A phenylalanine on a helix near the end of the target chain is the most distinctive feature of this site: a large aromatic side chain among lysines, glutamates and alanines. The target is a SnoaL-like domain-containing protein from Helotiales, and the binder is a nanobody, a single antibody domain that makes contact mainly through three loops, CDR1 to CDR3. Every structure here, and every gain, loss or tie, is a computed estimate, not a measurement.

Target sequence: MAASKNNHTLETLWKHMSTLSPTTPLGTLTEITTFFAPTGSFYLHGMTQGPSTSHASLITTLQTLQTYWKIVERKLVTHVEGEDGTIVNAMSNKLLILGKEVNGFAECEVVRFDEDARIKEYLLYCDAAAVKEAFAQKAVEEEE
Starting binder sequence: EVQLVESGGGLVQAGGSLRLSCVASGITRLSFAMAWYRQPPGNERDWVATIIGSNTFYADSVKGRFTVSRDNAKNTLYLQMNSLEPEDTATYYCWDFERDIWGQGTLVTVSS

Here is the predicted structure of the unmutated complex.
Amino acid sequence: MAASKNNHTLETLWKHMSTLSPTTPLGTLTEITTFFAPTGSFYLHGMTQGPSTSHASLITTLQTLQTYWKIVERKLVTHVEGEDGTIVNAMSNKLLILGKEVNGFAECEVVRFDEDARIKEYLLYCDAAAVKEAFAQKAVEEEE
Amino acid sequence: EVQLVESGGGLVQAGGSLRLSCVASGITRLSFAMAWYRQPPGNERDWVATIIGSNTFYADSVKGRFTVSRDNAKNTLYLQMNSLEPEDTATYYCWDFERDIWGQGTLVTVSS
């Protein structure tokens, strides 16, 4: 029951993340920040920018993300909840990257929470090769 | 074979401006996503700005003062730095997200 509060926060976050698009209103992005502690960090390791550590910078990160990324299907492969409330989810997701389908995208999130079940630290690990390929294809298309 | 070469660094007084350039060679086009990072003396490399296509994004510490831009015809990424502060002193690097390559850096020193 107590461990499920942290999982509820994370699953609710993903419910909101699944609605992101290039036209997502600021109010939706602001609502996402409420799942994070005020100095809670968000970092997509190896992607296009450095970590955010505030609600204001998280909004900037989400605005960046929504220009190229959309989740189509989130599939949990392995779920671990540590004794300290840390959640680790290995996932195999279907994404759209710049409108291009990426299937079976392996990524792992490591999420730490404060005492109020707000996200204190969000880390994502992935092999960005398929994302980079989609970016390269888009660059070629726009040269026309 | 692909190289990124930064230029335009130097010594500047606080409140001044510099424009950095990053020229890509050995390729026919810039990557769709390019970024600027900086490494202050004795510190870790910090993210500064990212450009994805025509969209630009900035670290909070430089927002409103720095502008990233690109000229695809010249295979060049730019960083316009205004209202420079001593805390902006660092070696500035451009980064190609798609190719995962870095330039060698250009030193910016801001004196008070």
């Amino acid at each position: 029951m107590a461990a499920s509060k942290n999982n509820h926060t994370l699953e609710t976050l993903w419910k909101h993340m699944s609605t992101l698009s290039p036209t997502t209103p600021l109010g939706t992005l602001t609502e996402i920040t409420t799942f994070f502690a005020p100095t809670g960090s968000f970092y997509l390791h190896g992607m296009t920018q450095g970590p955010s550590t505030s609600h204001a910078s998280l909004i900037t990160t989400l605005q960046t993300l929504q220009t190229y990324w959309k989740i189509v299907e989130r599939k949990l492969v392995t779920h671990v909840e540590g004794e300290d409330g840390t959640i680790v989810n290995a996932m195999s997701n279907k994404l759209l990257i710049l409108g291009k389908e990426v299937n079976g995208f392996a990524e792992c999130e490591v999420v730490r929470f404060d005492e109020d079940a707000r996200i204190k630290e969000y880390l994502l690990y992935c092999d960005a090769a398929a994302v980079k390929e989609a970016f390269a294809q888009k660059a070629v298309e726009e040269e026309e | 074979e692909v190289q990124l070469v930064e230029s335009g660094g130097g010594l500047v007084q606080a409140g001044g401006s510099l424009r950095l350039s990053c020229v890509a060679s050995g390729i026919t086009r810039l990557s769709f996503a390019m970024a600027w990072y900086r490494q202050p003396p004795g510190n870790e490399r910090d993210w500064v700005a990212t450009i994805i296509g025509s969209n630009t994004f900035y670290a909070d510490s430089v927002k409103g003062r720095f502008t990233v831009s690109r000229d695809n015809a010249k295979n060049t990424l730019y960083l316009q730095m205004n209202s420079l502060e001593p805390e902006d002193t660092a070696t500035y690097y451009c980064w190609d997200f798609e190719r995962d390559i870095w330039g060698q850096g250009t030193l910016v020193t801001v004196s008070s």

Residues are numbered sequentially along each chain shown. The phenylalanine is the target's F135. In the starting model, binder residues F32 and A33 in CDR1 and F97 and E98 in CDR3 all pack on it. Binder R29 lies nearby, against the target's A136, A139 and E143. On the other side of the site, binder CDR2 meets a polar surface: T50 hydrogen-bonds to the backbone of the target's T48, I52 packs on T48 and Y68, and F57 packs on Q63 and T64. Each variant below is compared with the parent sequence, meaning the best design so far.

Tried F57->T in CDR2; binding to the target rises, per model, and the edit is carried forward. F57 packs on the target's Q63 and T64. T57 keeps T64, leaves Q63, and both packs on and hydrogen-bonds to Q49. Nearby, binder N55 now packs on the target's T67, and D60 hydrogen-bonds to T53. A small polar side chain probably suits this polar surface better than an aromatic ring does.

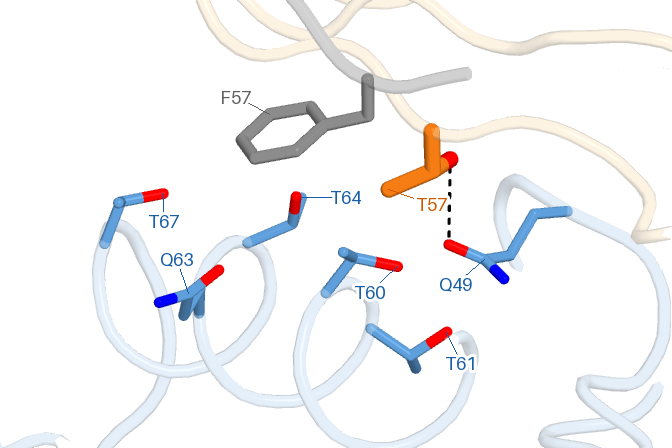
F57->T in the binder, with the old side chain gray, the new one orange and the target's residues, including Q49, Q63 and T64, blue. Throughout, dashed lines are the polar contacts of just the one model drawn; only those that persist from model to model count as bonds in the text.

The predicted outcome of F32->Y in CDR1, I52->L in CDR2 and F97->L in CDR3, made together, is a large loss of binding to the target; the parent sequence stays. Y32 still packs on the target's F135 and K138, trading L98 for E142, and L52 keeps all the contacts of I52. The clearest change is at position 97: F97 packs on M47, T48, A128, V131, K132 and F135, while L97 keeps only T48. The smaller side chain may leave that surface poorly covered, but the grouping does not isolate it.

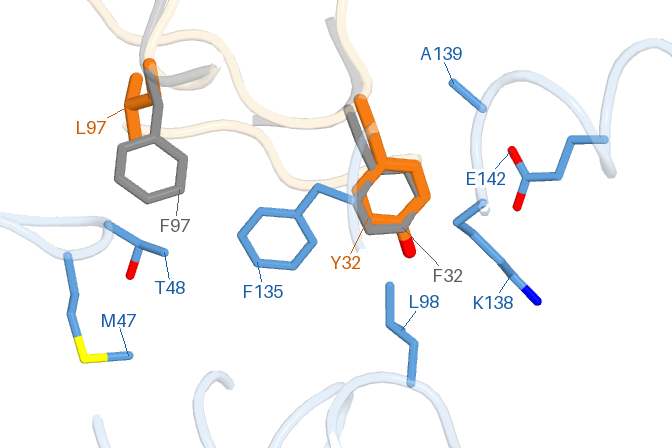
F32->Y and F97->L in the binder, near the target's M47, T48, L98 and F135.

Carrying F32->Y alone, the binder is predicted to bind about like the running best, so the parent sequence is kept. Y32 packs on the target's F135, K138 and A139, giving up L98. Tyrosine keeps the aromatic ring, which may be why little changes. This edit alone therefore seems unlikely to account for the loss in the previous variant.

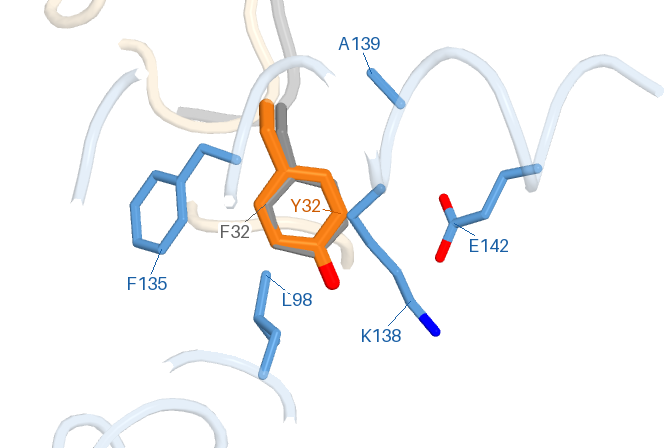
F32->Y in the binder, near the target's L98, F135, K138 and A139.

Carrying F32->Y, T50->Y and F97->W, the binder is, in relation to the running best, greatly impaired in predicted binding, and it is not adopted. Y32 gains a hydrogen bond to the target's E142. Y50, however, loses T50's hydrogen bond to the backbone of T48 and packs on T64 instead. W97 hydrogen-bonds to the backbone of M47 but no longer packs on T48 or A128. The whole binder shifts, and framework residue W47 leaves the target's Q49 and G50 for T60. The added bulk at positions 50 and 97 may force this shift, though the two edits cannot be separated.

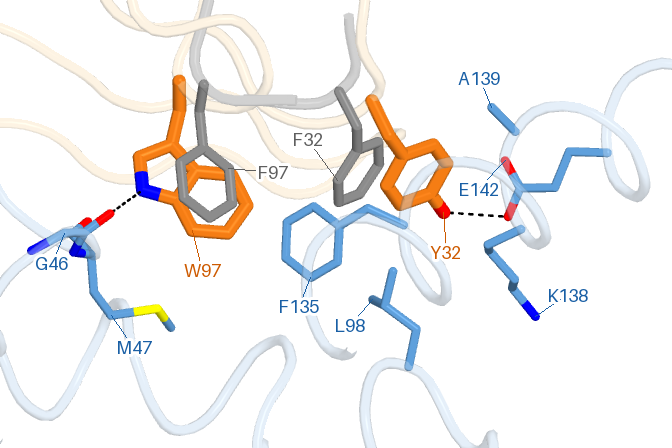
F32->Y and F97->W in the binder, near the target's M47, L98, F135 and E142.

For the R29->F variant, the strength of binding shrinks greatly, by prediction, and the parent sequence stands. R29, in CDR1, forms a salt bridge with the target's E143, hydrogen-bonds to the backbone of A136 and packs on A139. With F29 the model finds no dependable placement, so there are no new contacts to compare. Losing a positive charge opposite E143 may contribute, but the contacts cannot confirm it.

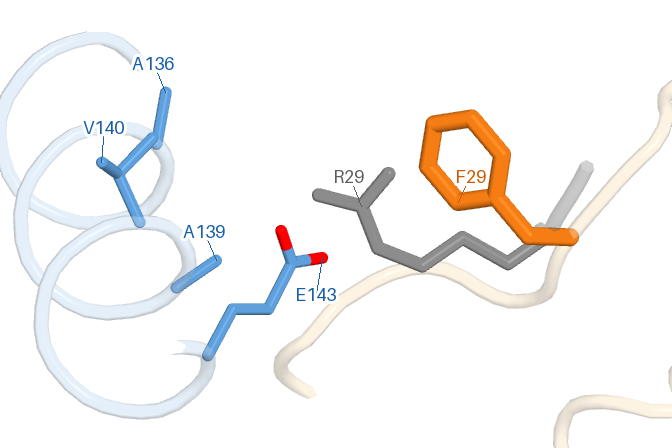
R29->F in the binder, near the target's A136, A139 and E143.

Tried F32->I; binding to the target drops sharply, per model, and the edit is set aside. F32 packs on the target's L98, F135 and K138. No trustworthy position emerges for the isoleucine variant, and the contacts do not explain why this hydrophobic replacement fares so badly.

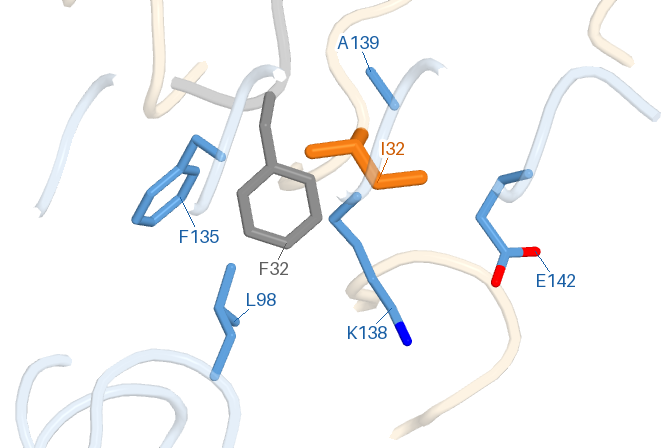
F32->I in the binder, near the target's L98, F135 and K138.

The predicted outcome of F32->L, N55->F and E98->P, made together, is a gain in binding to the target, and all three edits enter the parent sequence. L32 packs on the target's L98 and F135 but gives up K138. F55, in CDR2, packs on T67 just as N55 does. P98, in CDR3, loses E98's hydrogen bond to the backbone of A136 but packs on K132 as well as F135. Binder D100, itself unchanged, now forms a salt bridge with K132. That pairing of opposite charges may help, but the gain cannot be assigned to any one edit.

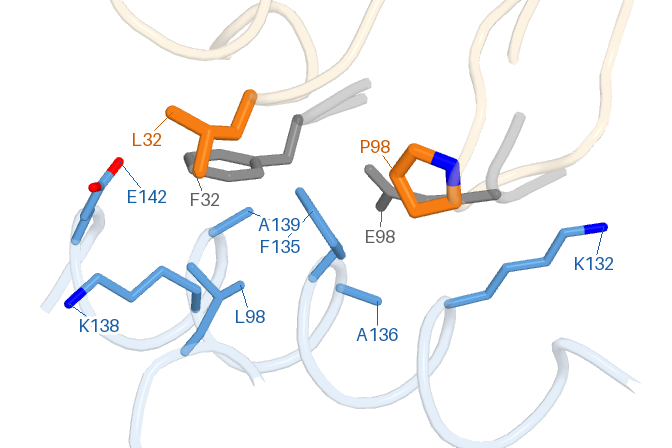
F32->L and E98->P in the binder, near the target's L98, K132, F135 and A136.

Carrying F55->S, F97->T and P98->E, the binder is predicted to bind far worse than the running best, and the parent sequence remains. F55 packs on the target's T67, F97 on M47, T48, V131, K132 and F135, and P98 on K132 and F135. The variant yields no reliable pose. Replacing F97 with a small polar residue gives up much hydrophobic surface, a plausible contributor, although the other two edits may matter too.

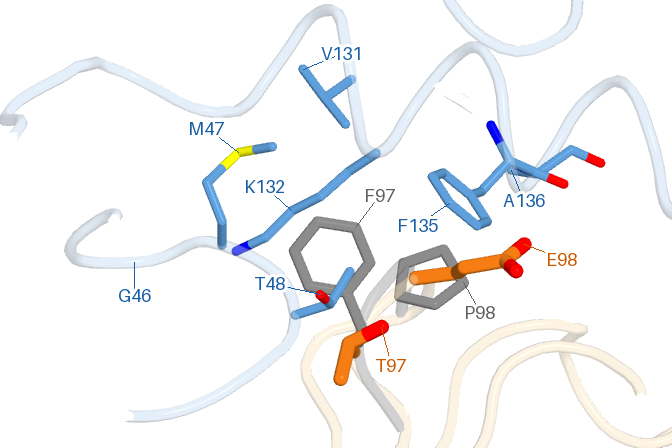
F97->T and P98->E in the binder, laid onto the earlier design's pose near the target's M47, T48, K132 and F135.

Carrying T57->K, F97->L and P98->Y, the binder is, in relation to the running best, greatly impaired in predicted binding; nothing is carried forward. T57 hydrogen-bonds to the target's Q49 and packs on T60 and T64, while F97 and P98 both pack on K132 and F135. Where the new side chains would sit is left unresolved. The smaller L97 may again cover less of the target, but the three edits are not separated.

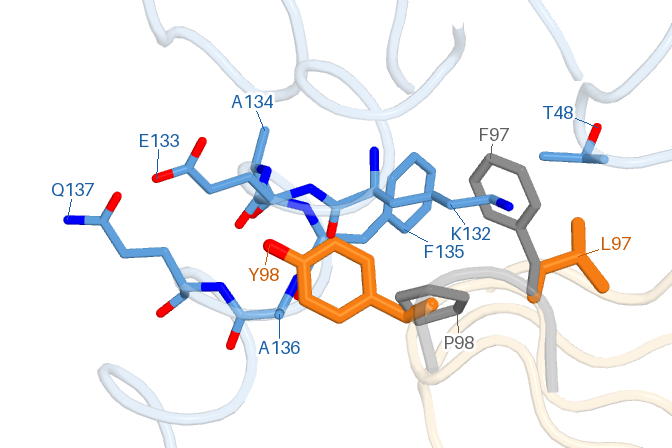
F97->L and P98->Y in the binder, laid onto the earlier design's pose near the target's T48, K132 and F135.

For the L32->F, T50->P and F55->L variant, the strength of binding shrinks, by prediction, and the parent sequence is retained. F32 regains the target's K138 while keeping L98 and F135, and L55 still packs on T67. P50 still packs on T48 and Q49, but it loses T50's hydrogen bond to the backbone of T48, since proline's side chain cannot form one. That may be part of the cause. Binder D60 also loses hydrogen bonds, to S54 and to the backbone of T53, while T57 gains one to T64.

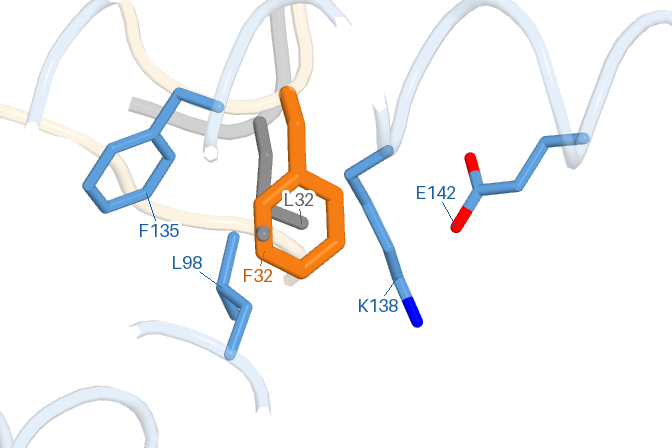
L32->F in the binder, near the target's L98, F135 and K138.

Tried R29->F again, now in the newer parent sequence; binding to the target holds about steady, per model, and R29 is kept. Here R29 forms a salt bridge with the target's E142 and packs on E143. F29 packs on A139 and E143 instead, and binder T28 loses its hydrogen bond to E143. New packing may offset the lost charge pairing. The same edit costs far more in the earlier parent, so its effect seems to depend on the surrounding sequence, and the contacts do not show why.

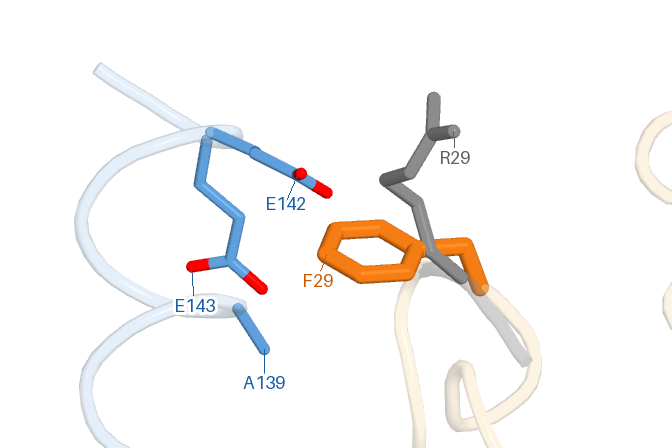
R29->F in the binder, near the target's A139, E142 and E143.

The predicted outcome of T56->D, T57->I and F97->T, made together, is a large loss of binding to the target, and the parent sequence is unchanged. T56, in CDR2, has only slight contact with the target's T64, whereas T57 hydrogen-bonds to Q49 and F97 packs across M47, T48, V131, K132 and F135. The model gives no firm placement for the variant. I57 cannot replace the side-chain hydrogen bond, and T97 is much smaller than F97; either could contribute.

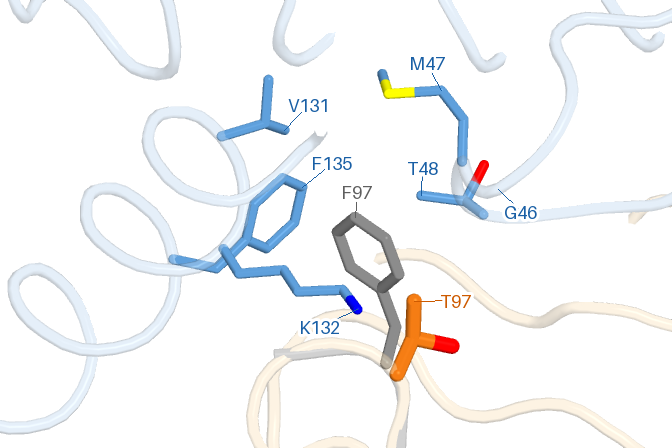
F97->T in the binder, laid onto the earlier design's pose near the target's M47, T48, V131 and F135.

Carrying F97->L alone, the binder is predicted to bind far worse than the running best, so F97 stays. This variant isolates the position. F97 packs on the target's M47, T48, V131, K132 and F135, and with leucine no dependable pose is found. Leucine is also hydrophobic, so greasiness alone is apparently not enough; the size or aromatic ring of phenylalanine probably matters.

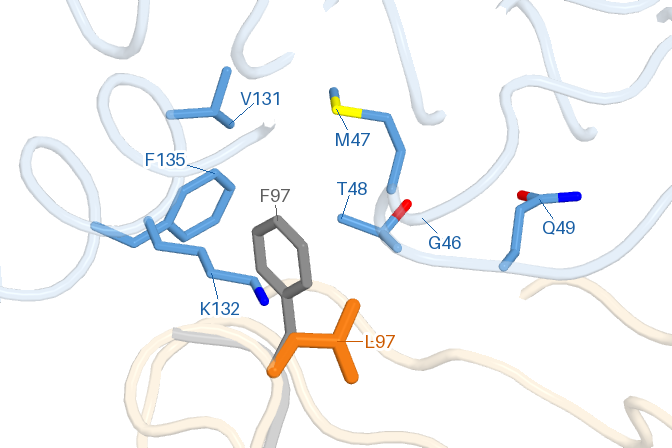
F97->L in the binder, laid onto the earlier design's pose near the target's M47, T48, K132 and F135.

Carrying R29->H, F55->L and F97->V, the binder is, in relation to the running best, greatly impaired in predicted binding, and the parent sequence holds. R29 forms a salt bridge with the target's E142, F55 packs on T67, and F97 fills the surface around M47, V131 and F135. No pose can be trusted for the variant. Valine is smaller still than leucine, so the loss at position 97 is a likely contributor, with the shares of the other edits unknown.

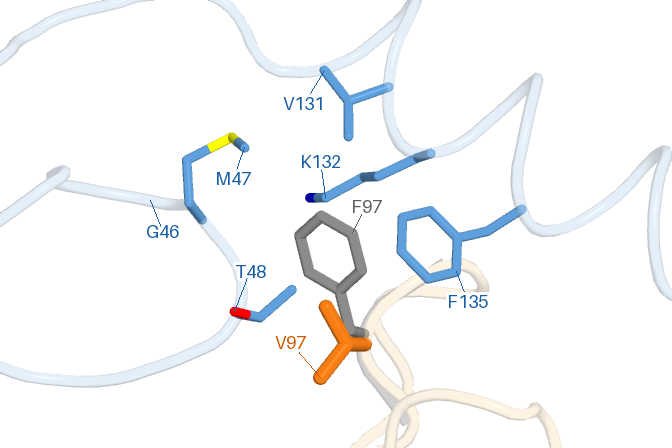
F97->V in the binder, laid onto the earlier design's pose near the target's M47, T48, V131 and F135.

For the F55->I variant, the strength of binding roughly persists, by prediction, and F55 is kept. F55 packs on the target's T67, while I55 packs on T64 instead. One modest hydrophobic contact replaces another, which may be why the estimate hardly moves.

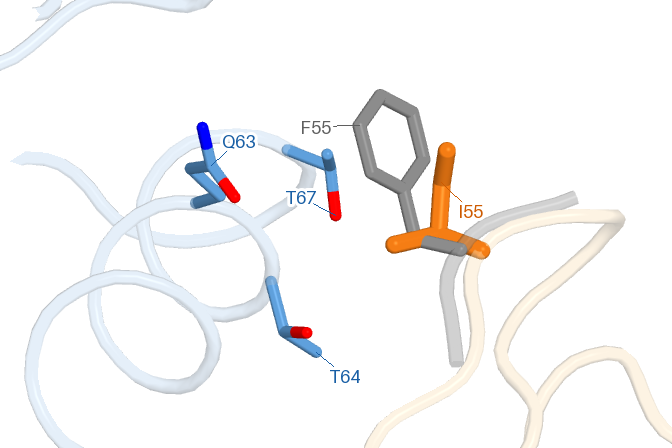
F55->I in the binder, near the target's Q63, T64 and T67.

The best design overall carries F32->L, N55->F, F57->T and E98->P, and is predicted to bind far better than the starting binder.

Final binder sequence: EVQLVESGGGLVQAGGSLRLSCVASGITRLSLAMAWYRQPPGNERDWVATIIGSFTTYADSVKGRFTVSRDNAKNTLYLQMNSLEPEDTATYYCWDFPRDIWGQGTLVTVSS

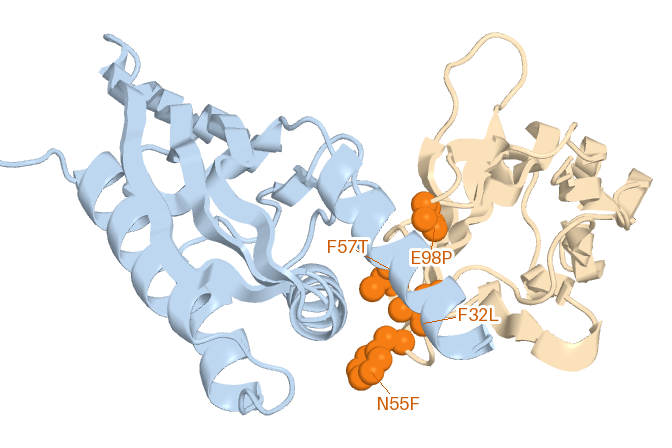
The whole final complex, with the target pale blue, the binder pale orange and the side chains that differ from the start shown as orange spheres.

What the predictions favor, above all, is phenylalanine at binder position 97, spanning the target's M47, T48, V131, K132 and F135. Leucine there is costly on its own, and tryptophan, threonine and valine appear only in grouped variants that lose. Position 32 wants a hydrophobic side chain against L98 and F135, but not just any: phenylalanine and tyrosine score alike, leucine belongs to a winning group, and isoleucine is best avoided. At position 57, the predictions favor a small polar threonine that can reach Q49 over phenylalanine; lysine and isoleucine fail there only alongside changes to F97, so their own effects stay open. Threonine at position 50, bonded to the backbone of T48, is worth keeping, since tyrosine and proline occur only in losing groups. Position 55 appears forgiving, with phenylalanine and isoleucine about equal. Proline at position 98 comes with a gain, but its own share is unknown. Arginine at position 29 suits the acidic E142 and E143 and is the safer choice, because phenylalanine is tolerated in one parent and costly in another.